The target is an HMA domain-containing protein from Alicyclobacillaceae.

Target sequence: MAEMTVKVLGMTCDHCKRAVEQALQALPGVSKAQANVAAGLATIEFTKQLSEEAVKVAIEDAGYDWGGKA

Starting antibody Fv, numbered sequentially along each chain: VH: EVQLVQSGAELKKPGESLKISCKASGYNFLYHWMVWVRQMPGEGLEWMGSIYPSESDTRYSLSFEGRVTFSVDKSTTTAYLQWSSLKVSDSAIYYCARPFYGSRGKENYFPWGQGTLVTVSS VL: DIVMTQSPSSLSASVGDRVTITCRASQSIGEFLNWYQQKPGKAPKVLIYAADKLQSGIPSRFSGSGSGSHFTLTISSLQPEDFATYYCQEIFSKVKGTFGQGTKVEIK

Predicted structure:
């Protein structure tokens, strides 16, 4: 079990949190994703290699901006 | 500029194999799920399954598992739907589509391919 | 598995009528629901995403509402080009997305 924390810009509400979490949890090998709106961060737990580009694309598809790894 | 362009209509006989294609352009093909949807004549939309091109990770509906195969060609950004042995009941329109997961839709190109009509008859 | 049930299966209405279509989910799906319009011979087109968000380029006479397990699509003043079949789809199941059975709207 590995973990990645990333910056997510533009999250301002509970709907934002849920959308980001859903998009990240759809990625292959992701077991858990938690967004923290106040911190502007998402923490992703995964069981197989997870590409930063896959994470970036998922965040952008949810409608938010990728801020890089924390 | 985001597009999904599917291969042309097919007329086949029961027992024949078939591979239809969905060419993607204008977006990051490797890191988006691709969905296959069946629509039987006069009926609604039915999720067949999905593929994530980067790892060729597949998810099949129980109704289609073992009956179809999804694959991709990363170099041509093309997804494929394949039957090893067609049945008359496989006669339908087949769509590829990019699913939507987000709560904001400004880049919401929810592209669907134009559909591929597959007719299987004796 | 989530079952999506649309009501009605079909309806006939006149130009200018207010039309309401409902969709019920077999479990709570939050706001994770899309509405599509499909005209004969064409691929589906998204109208509403995230239950109540209007897709860019879609006329404002279309609106969506609801959360949890009960959702509605409303056309405030039906136009001739709105003759189509409408589908809801849950997007709660992540990679899978179950569709409702559809509602055919016919213009009188």
């Amino acid at each position: 079990m590995a973990e990645m924390t990333v910056k997510v810009l533009g999250m301002t509400c509970d709907h934002c949190k849920r959308a980001v979490e859903q998009a990240l949890q759809a990625l292959p090998g992701v077991s858990k994703a938690q967004a923290n709106v106040a911190a502007g961060l998402a923490t992703i737990e995964f069981t197989k290699q997870l590409s930063e580009e896959a994470v970036k694309v998922a965040i952008e598809d949810a409608g938010y901006d990728w801020g890089g790894k924390a | 500029e985001v597009q999904l362009v599917q291969s042309g209509a097919e007329l086949k006989k029961p027992g024949e194999s078939l591979k239809i294609s969905c060419k993607a352009s204008g977006y990051n093909f490797l890191y988006h799920w691709m969905v296959w949807v069946r629509q039987m004549p006069g009926e609604g939309l039915e999720w067949m399954g999905s593929i994530y091109p980067s790892e060729s990770d597949t998810r099949y509906s129980l109704s289609f598992e073992g009956r179809v195969t999804f694959s991709v060609d990363k170099s041509t950004t093309t997804a494929y739907l394949q039957w090893s042995s067609l049945k008359v009941s496989d006669s339908a329109i087949y769509y590829c589509a990019r699913p939507f997961y987000g709560s904001r839709g400004k880049e919401n190109y929810f592209p669907w391919g134009q559909g591929t009509l597959v007719t299987v008859s004796s | 598995d989530i079952v999506m049930t649309q009501s009605p299966s079909s309806l006939s209405a006149s130009v200018g009528d207010r039309v309401t279509i409902t969709c019920r989910a077999s479990q709570s799906i939050g706001e994770f629901l899309n509405w599509y319009q499909q005209k004969p011979g064409k691929a589906p087109k998204v109208l509403i995403y995230a239950a109540d968000k209007l897709q860019s380029g879609i006329p404002s006479r279309f609106s969506g509402s609801g959360s949890g397990s009960h959702f509605t699509l409303t056309i405030s003043s039906l136009q001739p080009e709105d003759f189509a079949t409408y589908y809801c789809q849950e997007i709660f199941s992540k990679v899978k997305g179950t569709f409702g059975q559809g509602t055919k709207v016919e213009i009188k």

All structures and outcomes here come from computer predictions, and none is measured in the laboratory.

## Round 1

Q: Light-chain Gly30, in CDR-L1, has no steady contact with the target. What does Gly30→Tyr do?

A: Computed binding goes up, and this design becomes the reference, the running best on which later swaps are made. The new tyrosine rests against target Arg18. An aromatic ring suits arginine's long, flat-tipped side chain and probably adds contact surface that glycine cannot supply.

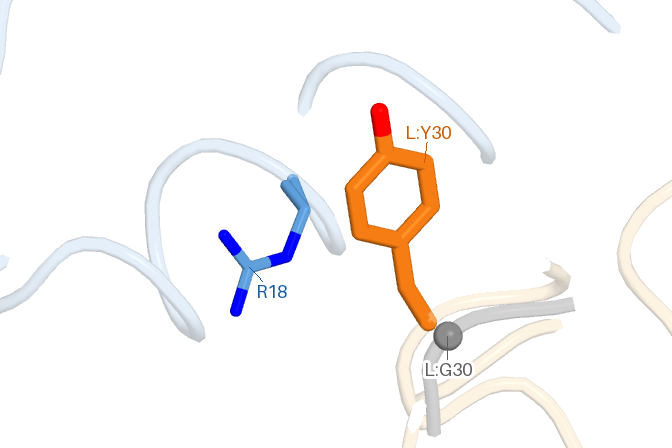
Light-chain Gly30→Tyr beside target Arg18, with the old residue gray, the new one orange and the target blue. Dashes in these pictures mark polar contacts in a single prediction; the text follows the consensus of the predictions, so the two can differ.

## Round 2

Q: Heavy-chain Phe100 makes no lasting contact, light-chain Lys94 lies against target Gln25 and Ala26, and light-chain Val95 grazes Ala26. What follows from heavy-chain Phe100→Asn + light-chain Lys94→Leu + Val95→Pro?

A: The design ranks higher, and all three swaps carry forward. Asn100 hydrogen-bonds to target Asp61, while neighboring heavy-chain Tyr101 gains contact with target Ala23 and Asp61. Leu94 and Pro95 only brush Ala26. The new hydrogen bond plausibly helps, though this round cannot divide the credit.

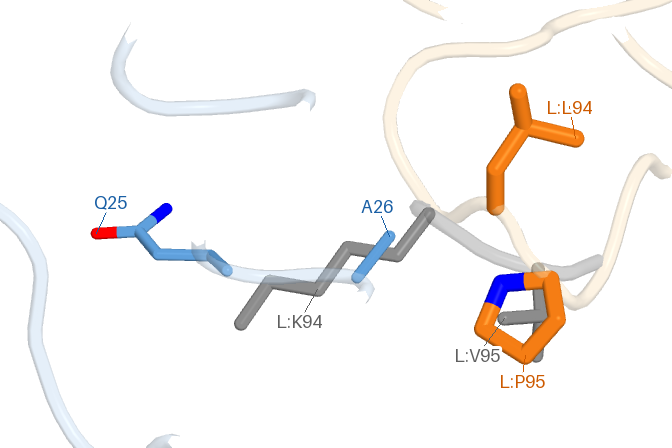
Light-chain Lys94→Leu + Val95→Pro near target Gln25 and Ala26.

## Round 3

Q: Heavy-chain Glu55 and Arg59 skim target Pro28, heavy-chain Arg104 hydrogen-bonds to the backbone of target Gly63, and light-chain Phe92 skims target Gln22. How does heavy-chain Glu55→Tyr + Arg59→Trp + Arg104→Ile + light-chain Phe92→Ala fare?

A: It is predicted to bind worse. Tyr55 leans on Pro28 and hydrogen-bonds to the backbone of target Ser51, but Trp59 and Ile104 find no steady partner, and Ala92 stays marginal. Losing Arg104's hydrogen bond may outweigh the gains.

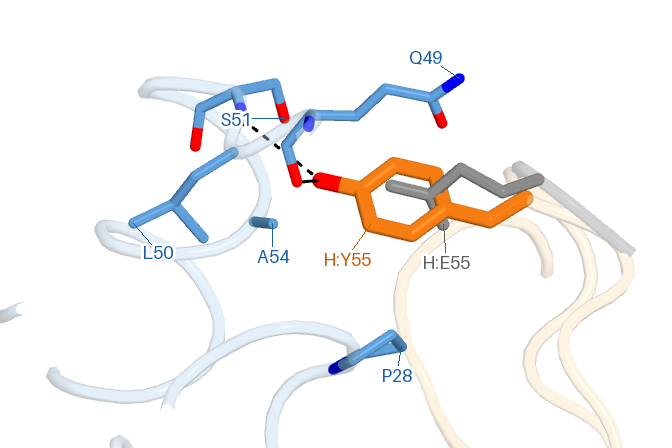
Heavy-chain Glu55→Tyr with target Pro28, Ser51 and their neighbors.

## Round 4

Q: Heavy-chain Asn100 hydrogen-bonds to target Asp61, heavy-chain Tyr101 touches target Ala23, Ala26 and Asp61, and light-chain Tyr30 meets target Arg18. What about heavy-chain Asn100→Gln + Tyr101→Ile + light-chain Tyr30→Leu?

A: Computed binding goes down. Gln100 loses Asp61, and Ile101 loses both alanines. Leu30 reaches target His15, Arg18 and Ala19, but light-chain Glu31 gives up its salt bridge to Arg18, and light-chain Phe32 leaves Arg18 and target Gln22. Similar chemistry in a different shape seems to fit less well.

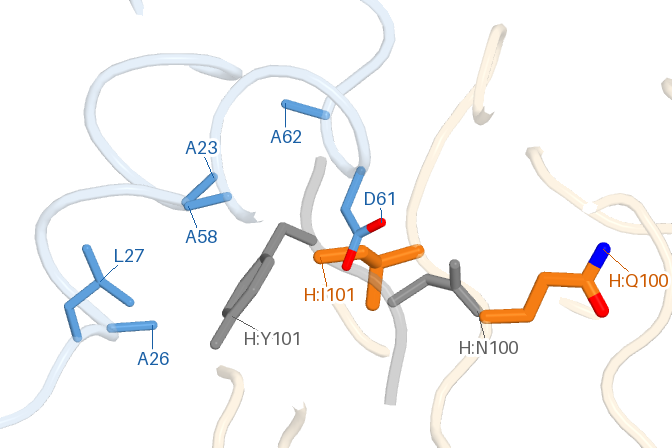
Heavy-chain Tyr101→Ile + Asn100→Gln near target Ala23, Ala26 and Asp61.

## Round 5

Q: Heavy-chain Tyr31 covers target Glu53, Ala54 and Val57, heavy-chain Tyr101 spans target Ala23, Ala26 and Asp61, and light-chain Tyr30 touches target Arg18. What comes of heavy-chain Tyr31→Lys + Tyr101→Gly + light-chain Tyr30→Asn?

A: The design ranks far lower, and the prediction cannot place it reliably on the target. Removing three aromatic rings at once probably strips away too much contact surface.

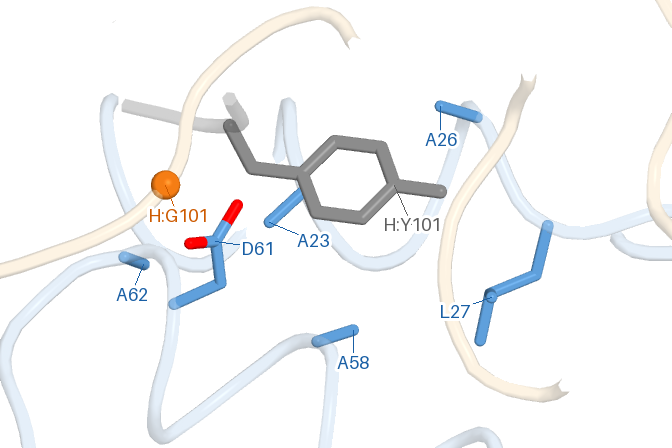
Heavy-chain Tyr101→Gly laid onto the reference pose, near target Ala23, Ala26 and Asp61.

## Round 6

Q: Heavy-chain Tyr31 sits on target Glu53, Ala54 and Val57, heavy-chain Asn100 bonds to target Asp61, and heavy-chain Ser103 has no steady partner. What is the effect of Tyr31→Arg + Asn100→Ser + Ser103→Asn?

A: Computed binding is about the same, so the reference stays. Arg31 keeps the tyrosine's contacts, adding a salt bridge to Glu53 and a hydrogen bond to target Ser51. Ser100 still hydrogen-bonds to Asp61, and Asn103 remains unengaged. Gains and losses may be cancelling.

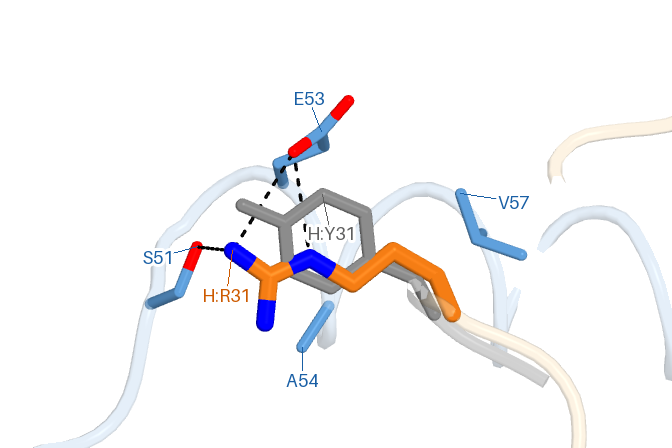
Heavy-chain Tyr31→Arg with target Ser51, Glu53, Ala54 and Val57.

## Round 7

Q: Heavy-chain Gly105, in CDR-H3, has no stable contact with the target. Does Gly105→Ser matter?

A: The ranking hardly moves, and the swap is not kept. Serine makes no steady contact either, so the loop appears to tolerate a small side chain here without benefiting.

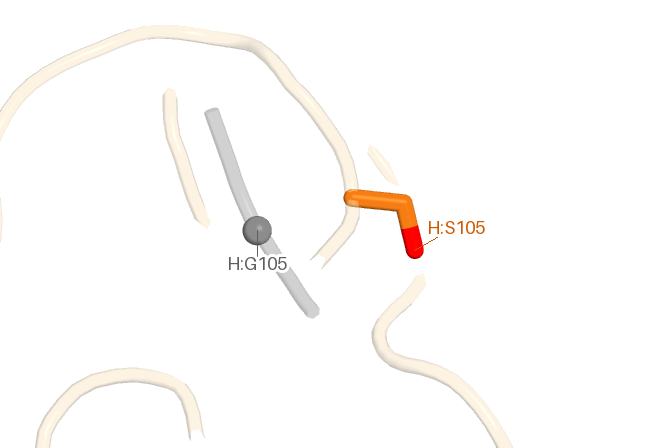
Heavy-chain Gly105→Ser, with no target residue close enough to draw.

## Round 8

Q: Heavy-chain Tyr31 and Tyr101 lie on the target's helices, heavy-chain Ser103 is unengaged, and light-chain Glu31 bonds to target His15 and Arg18. What happens with heavy-chain Tyr31→Ser + Tyr101→Asp + Ser103→Ala + light-chain Glu31→Pro?

A: The combination is computed to be highly unfavorable, and no dependable pose emerges. Two rings and the partner for Arg18 are gone, and Asp101 would bring negative charge near target Asp61. Any of these could contribute.

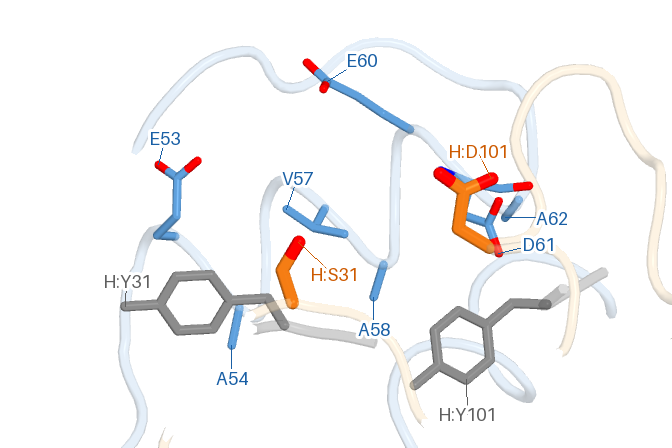
Heavy-chain Tyr101→Asp + Tyr31→Ser laid onto the reference pose, near target Glu53, Val57 and Asp61.

## Round 9

Q: Heavy-chain Asn100 touches and hydrogen-bonds to target Asp61. What does Asn100→Arg do alone?

A: It is predicted to diminish binding. Despite its opposite charge, arginine only grazes Asp61. Reach seems to matter more than charge: short asparagine and serine make the hydrogen bond, while longer glutamine and arginine do not.

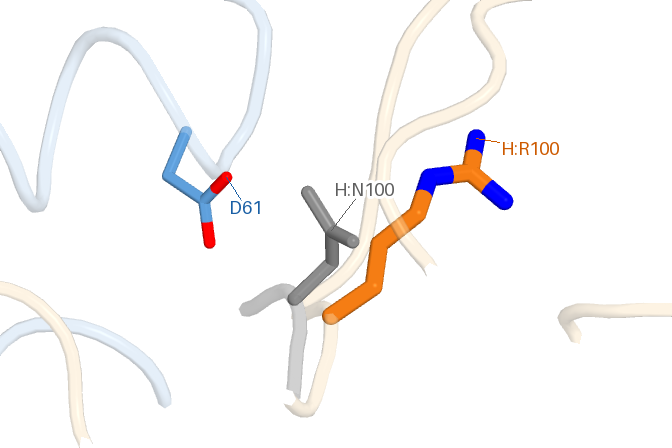
Heavy-chain Asn100→Arg beside target Asp61.

## Round 10

Q: Heavy-chain Tyr31 rests on target Glu53, Ala54 and Val57. How does Tyr31→Arg fare by itself?

A: It ranks lower. Arg31 again keeps those contacts and bonds to target Glu53 and Ser51, and heavy-chain Asn28 gains a hydrogen bond to Glu53, so the contacts do not explain the drop. Perhaps a rigid ring covers Ala54 and Val57 better than a flexible chain. The companion swaps in round 6 apparently offset this cost.

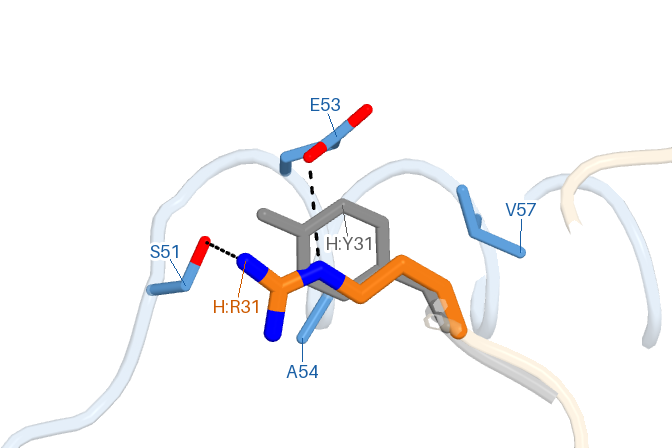
Heavy-chain Tyr31→Arg near target Ser51, Glu53, Ala54 and Val57.

## Round 11

Q: Light-chain Pro95 only brushes target Ala26. What happens when Pro95→Val restores the starting residue?

A: The design is predicted to bind worse. Valine brushes Ala26 too, and light-chain Leu94 even gains contact with target Gln22. Proline's advantage is therefore probably indirect, perhaps because its restricted backbone holds CDR-L3 in a useful shape.

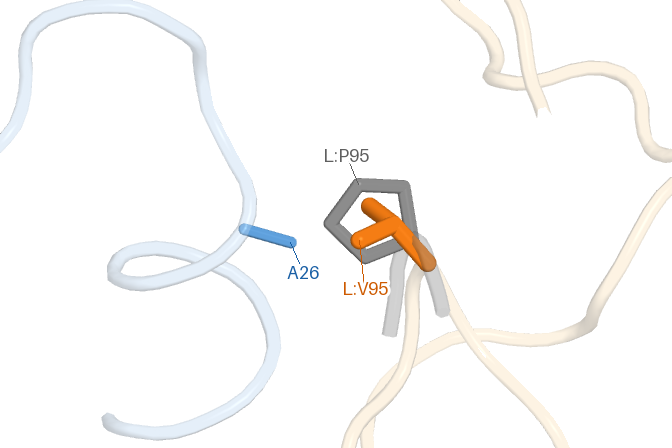
Light-chain Pro95→Val beside target Ala26.

## Round 12

Q: Heavy-chain Tyr101 contacts target Ala23, Ala26 and Asp61, light-chain Phe32 covers target Arg18, Ala19 and Gln22, and light-chain Phe92 skims Gln22. Where does heavy-chain Tyr101→Asn + light-chain Phe32→Leu + Phe92→Arg lead?

A: Computed binding goes down sharply. Asn101 merely grazes Asp61, Leu32 keeps only Gln22, and Arg92 stays marginal. The smaller side chains at 101 and 32 likely leave too much of the target helix uncovered.

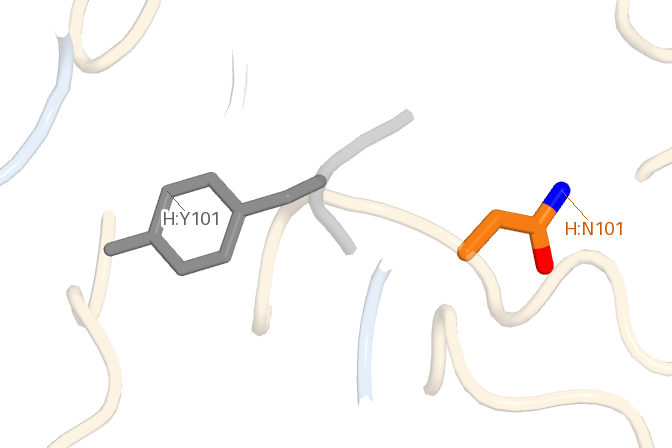
Heavy-chain Tyr101→Asn, with the reference laid onto the new pose and no target residue close enough to draw.

## Round 13

Q: Heavy-chain Asn28 skims target Glu53 and Val57, heavy-chain His32 touches Val57 and target Asp61, heavy-chain Tyr101 spans target Ala23, Ala26 and Asp61, and light-chain Leu94 brushes Ala26. What does heavy-chain Asn28→Arg + His32→Tyr + Tyr101→Phe + light-chain Leu94→Ile bring?

A: The set is predicted to boost binding and becomes the new reference. Arg28 forms a salt bridge with Glu53. Phe101 lies on target Gln22, Ala23 and Ala26 while keeping a backbone hydrogen bond to Asp61. Tyr32 and Ile94 touch what their predecessors did. Adding a charge pair while retaining the rings may explain the gain, though no swap is tested alone.

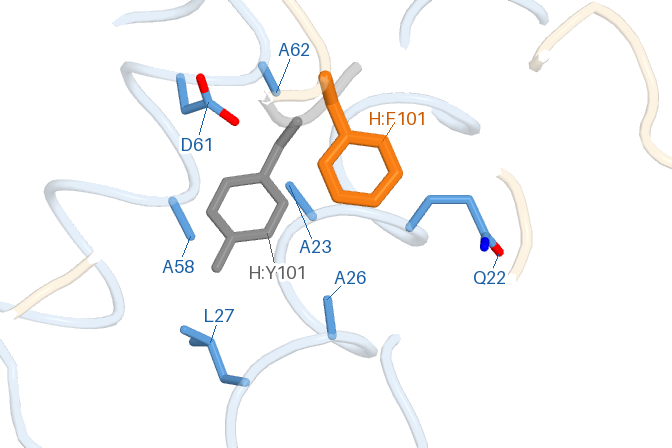
Heavy-chain Tyr101→Phe among target Gln22, Ala23, Ala26 and Asp61.

## Round 14

Q: Heavy-chain Tyr31 covers target Glu53, Ala54 and Val57, and heavy-chain Asp57 touches target Pro28 and pairs with target Lys48. Light-chain Tyr30 and Phe32 both meet target Arg18. What results from heavy-chain Tyr31→Pro + Asp57→Leu + light-chain Tyr30→Glu + Phe32→His?

A: The design is predicted to bind far worse, with no trustworthy placement on the target. Losing a salt bridge along with ring contacts from both chains is a plausible cause.

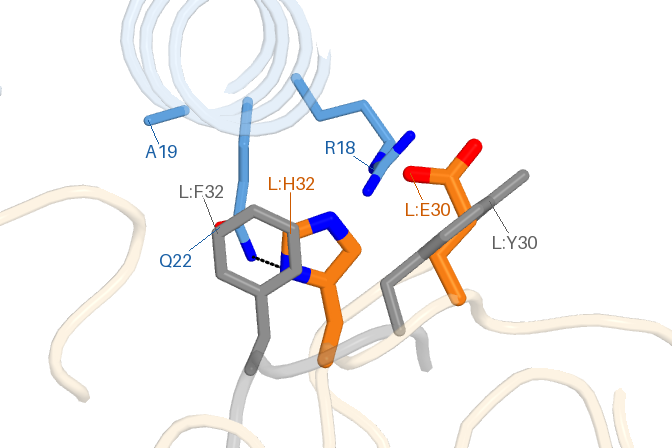
Light-chain Phe32→His + Tyr30→Glu near target Arg18, Ala19 and Gln22.

## Round 15

Q: Heavy-chain Tyr31 lies on target Glu53, Ala54 and Val57, heavy-chain Tyr52 on target Leu27 and Pro28, and light-chain Phe32 on target Arg18, Ala19 and Gln22. How does heavy-chain Tyr31→Asp + Tyr52→Trp + light-chain Phe32→Gln compare?

A: It ranks much lower. Trp52 keeps its partners and adds Ala54, but Asp31 puts negative charge beside Glu53, and Gln32 only skims Gln22. Light-chain Glu31 also loses its salt bridge to Arg18. Charge repulsion and a looser light-chain contact probably outweigh any gains.

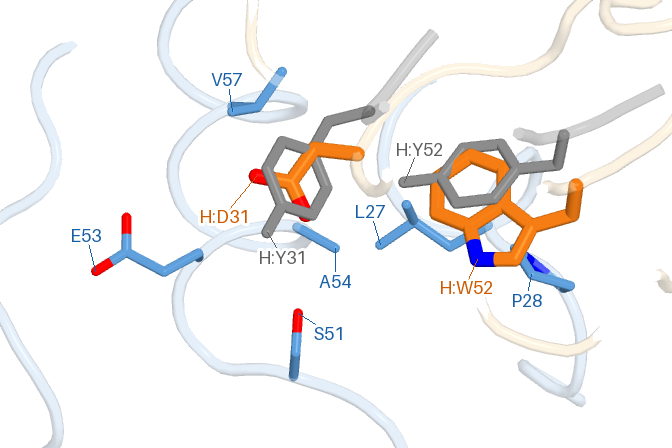
Heavy-chain Tyr31→Asp + Tyr52→Trp near target Leu27, Pro28, Glu53 and Ala54.

## Round 16

Q: Heavy-chain Tyr31 touches target Glu53, Ala54 and Val57, light-chain Tyr30 and Phe32 meet target Arg18, and light-chain Phe32 and Phe92 contact target Gln22. What about heavy-chain Tyr31→Asp + light-chain Tyr30→Arg + Phe32→Tyr + Phe92→Asn?

A: This is computed to be strongly unfavorable, and the pose is too uncertain to read contacts from. Asp31 would face Glu53 and Arg30 would face Arg18, so repulsion between like charges is a reasonable suspect.

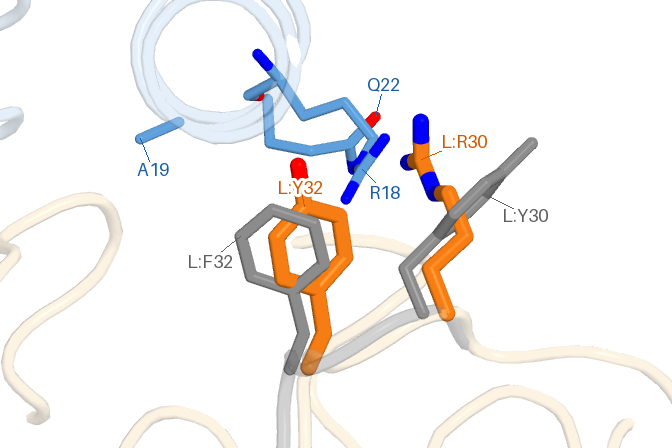
Light-chain Phe32→Tyr + Tyr30→Arg laid onto the reference pose, near target Arg18, Ala19 and Gln22.

## Round 17

Q: Heavy-chain Tyr31 covers target Glu53, Ala54 and Val57, heavy-chain Tyr52 touches target Leu27 and Pro28, heavy-chain Arg59 grazes Pro28, and light-chain Tyr30 meets target Arg18. What follows from heavy-chain Tyr31→Lys + Tyr52→Pro + Arg59→Leu + light-chain Tyr30→Phe?

A: Computed binding goes down steeply, and the prediction settles on no reliable complex. Two heavy-chain rings disappear and proline may distort CDR-H2, which seem likelier causes than the mild change to Phe30.

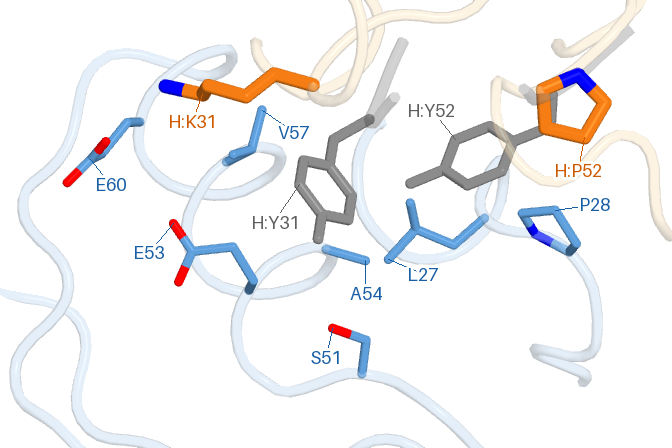
Heavy-chain Tyr31→Lys + Tyr52→Pro laid onto the reference pose, near target Leu27, Pro28, Glu53 and Val57.

## The resulting design

The round 13 design is the best overall, ranking far higher than the start with a confidently predicted interface. It carries heavy-chain Asn28→Arg + His32→Tyr + Phe100→Asn + Tyr101→Phe and light-chain Gly30→Tyr + Lys94→Ile + Val95→Pro.

Final sequence: VH: EVQLVQSGAELKKPGESLKISCKASGYRFLYYWMVWVRQMPGEGLEWMGSIYPSESDTRYSLSFEGRVTFSVDKSTTTAYLQWSSLKVSDSAIYYCARPNFGSRGKENYFPWGQGTLVTVSS VL: DIVMTQSPSSLSASVGDRVTITCRASQSIYEFLNWYQQKPGKAPKVLIYAADKLQSGIPSRFSGSGSGSHFTLTISSLQPEDFATYYCQEIFSIPKGTFGQGTKVEIK

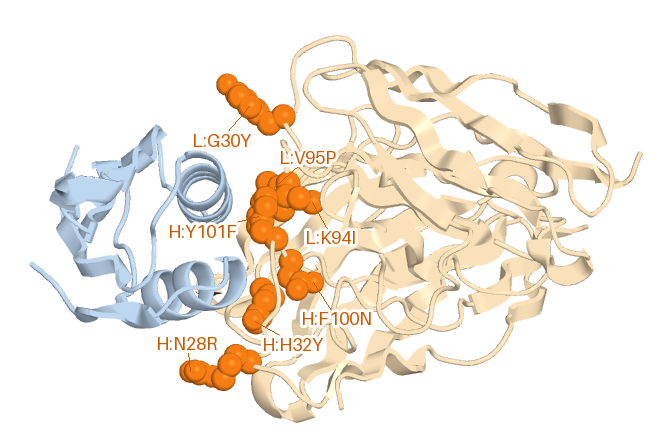
The whole final complex, with the target pale blue, the binder pale orange and side chains that differ from the start as orange spheres.

## What this target wants

The predictions favor aromatic rings over the target's helices: heavy-chain Tyr31 and Tyr32 around target Val57, heavy-chain Phe101 on target Ala23 and Ala26, and light-chain Tyr30, Phe32 and Phe92 along target Arg18 to Gln22. Heavy-chain Trp33 and Tyr52 cover target Pro28.

Around these rings, the best design pairs opposite charges: heavy-chain Arg28, Asp57 and Arg104 with target Glu53, Lys48 and Asp65 respectively, and light-chain Glu31 with target Arg18. Target Asp61 takes hydrogen bonds from the heavy-chain backbone at 101 and 102 and from a short polar side chain at 100. Proline is favored at light-chain 95.

The predictions argue against long side chains at heavy-chain 100 and against trading heavy-chain Tyr31 for arginine, even with a new salt bridge. Less certainly, since the evidence comes from combined swaps, they disfavor removing several rings at once or placing like charges beside target Glu53, Asp61 or Arg18.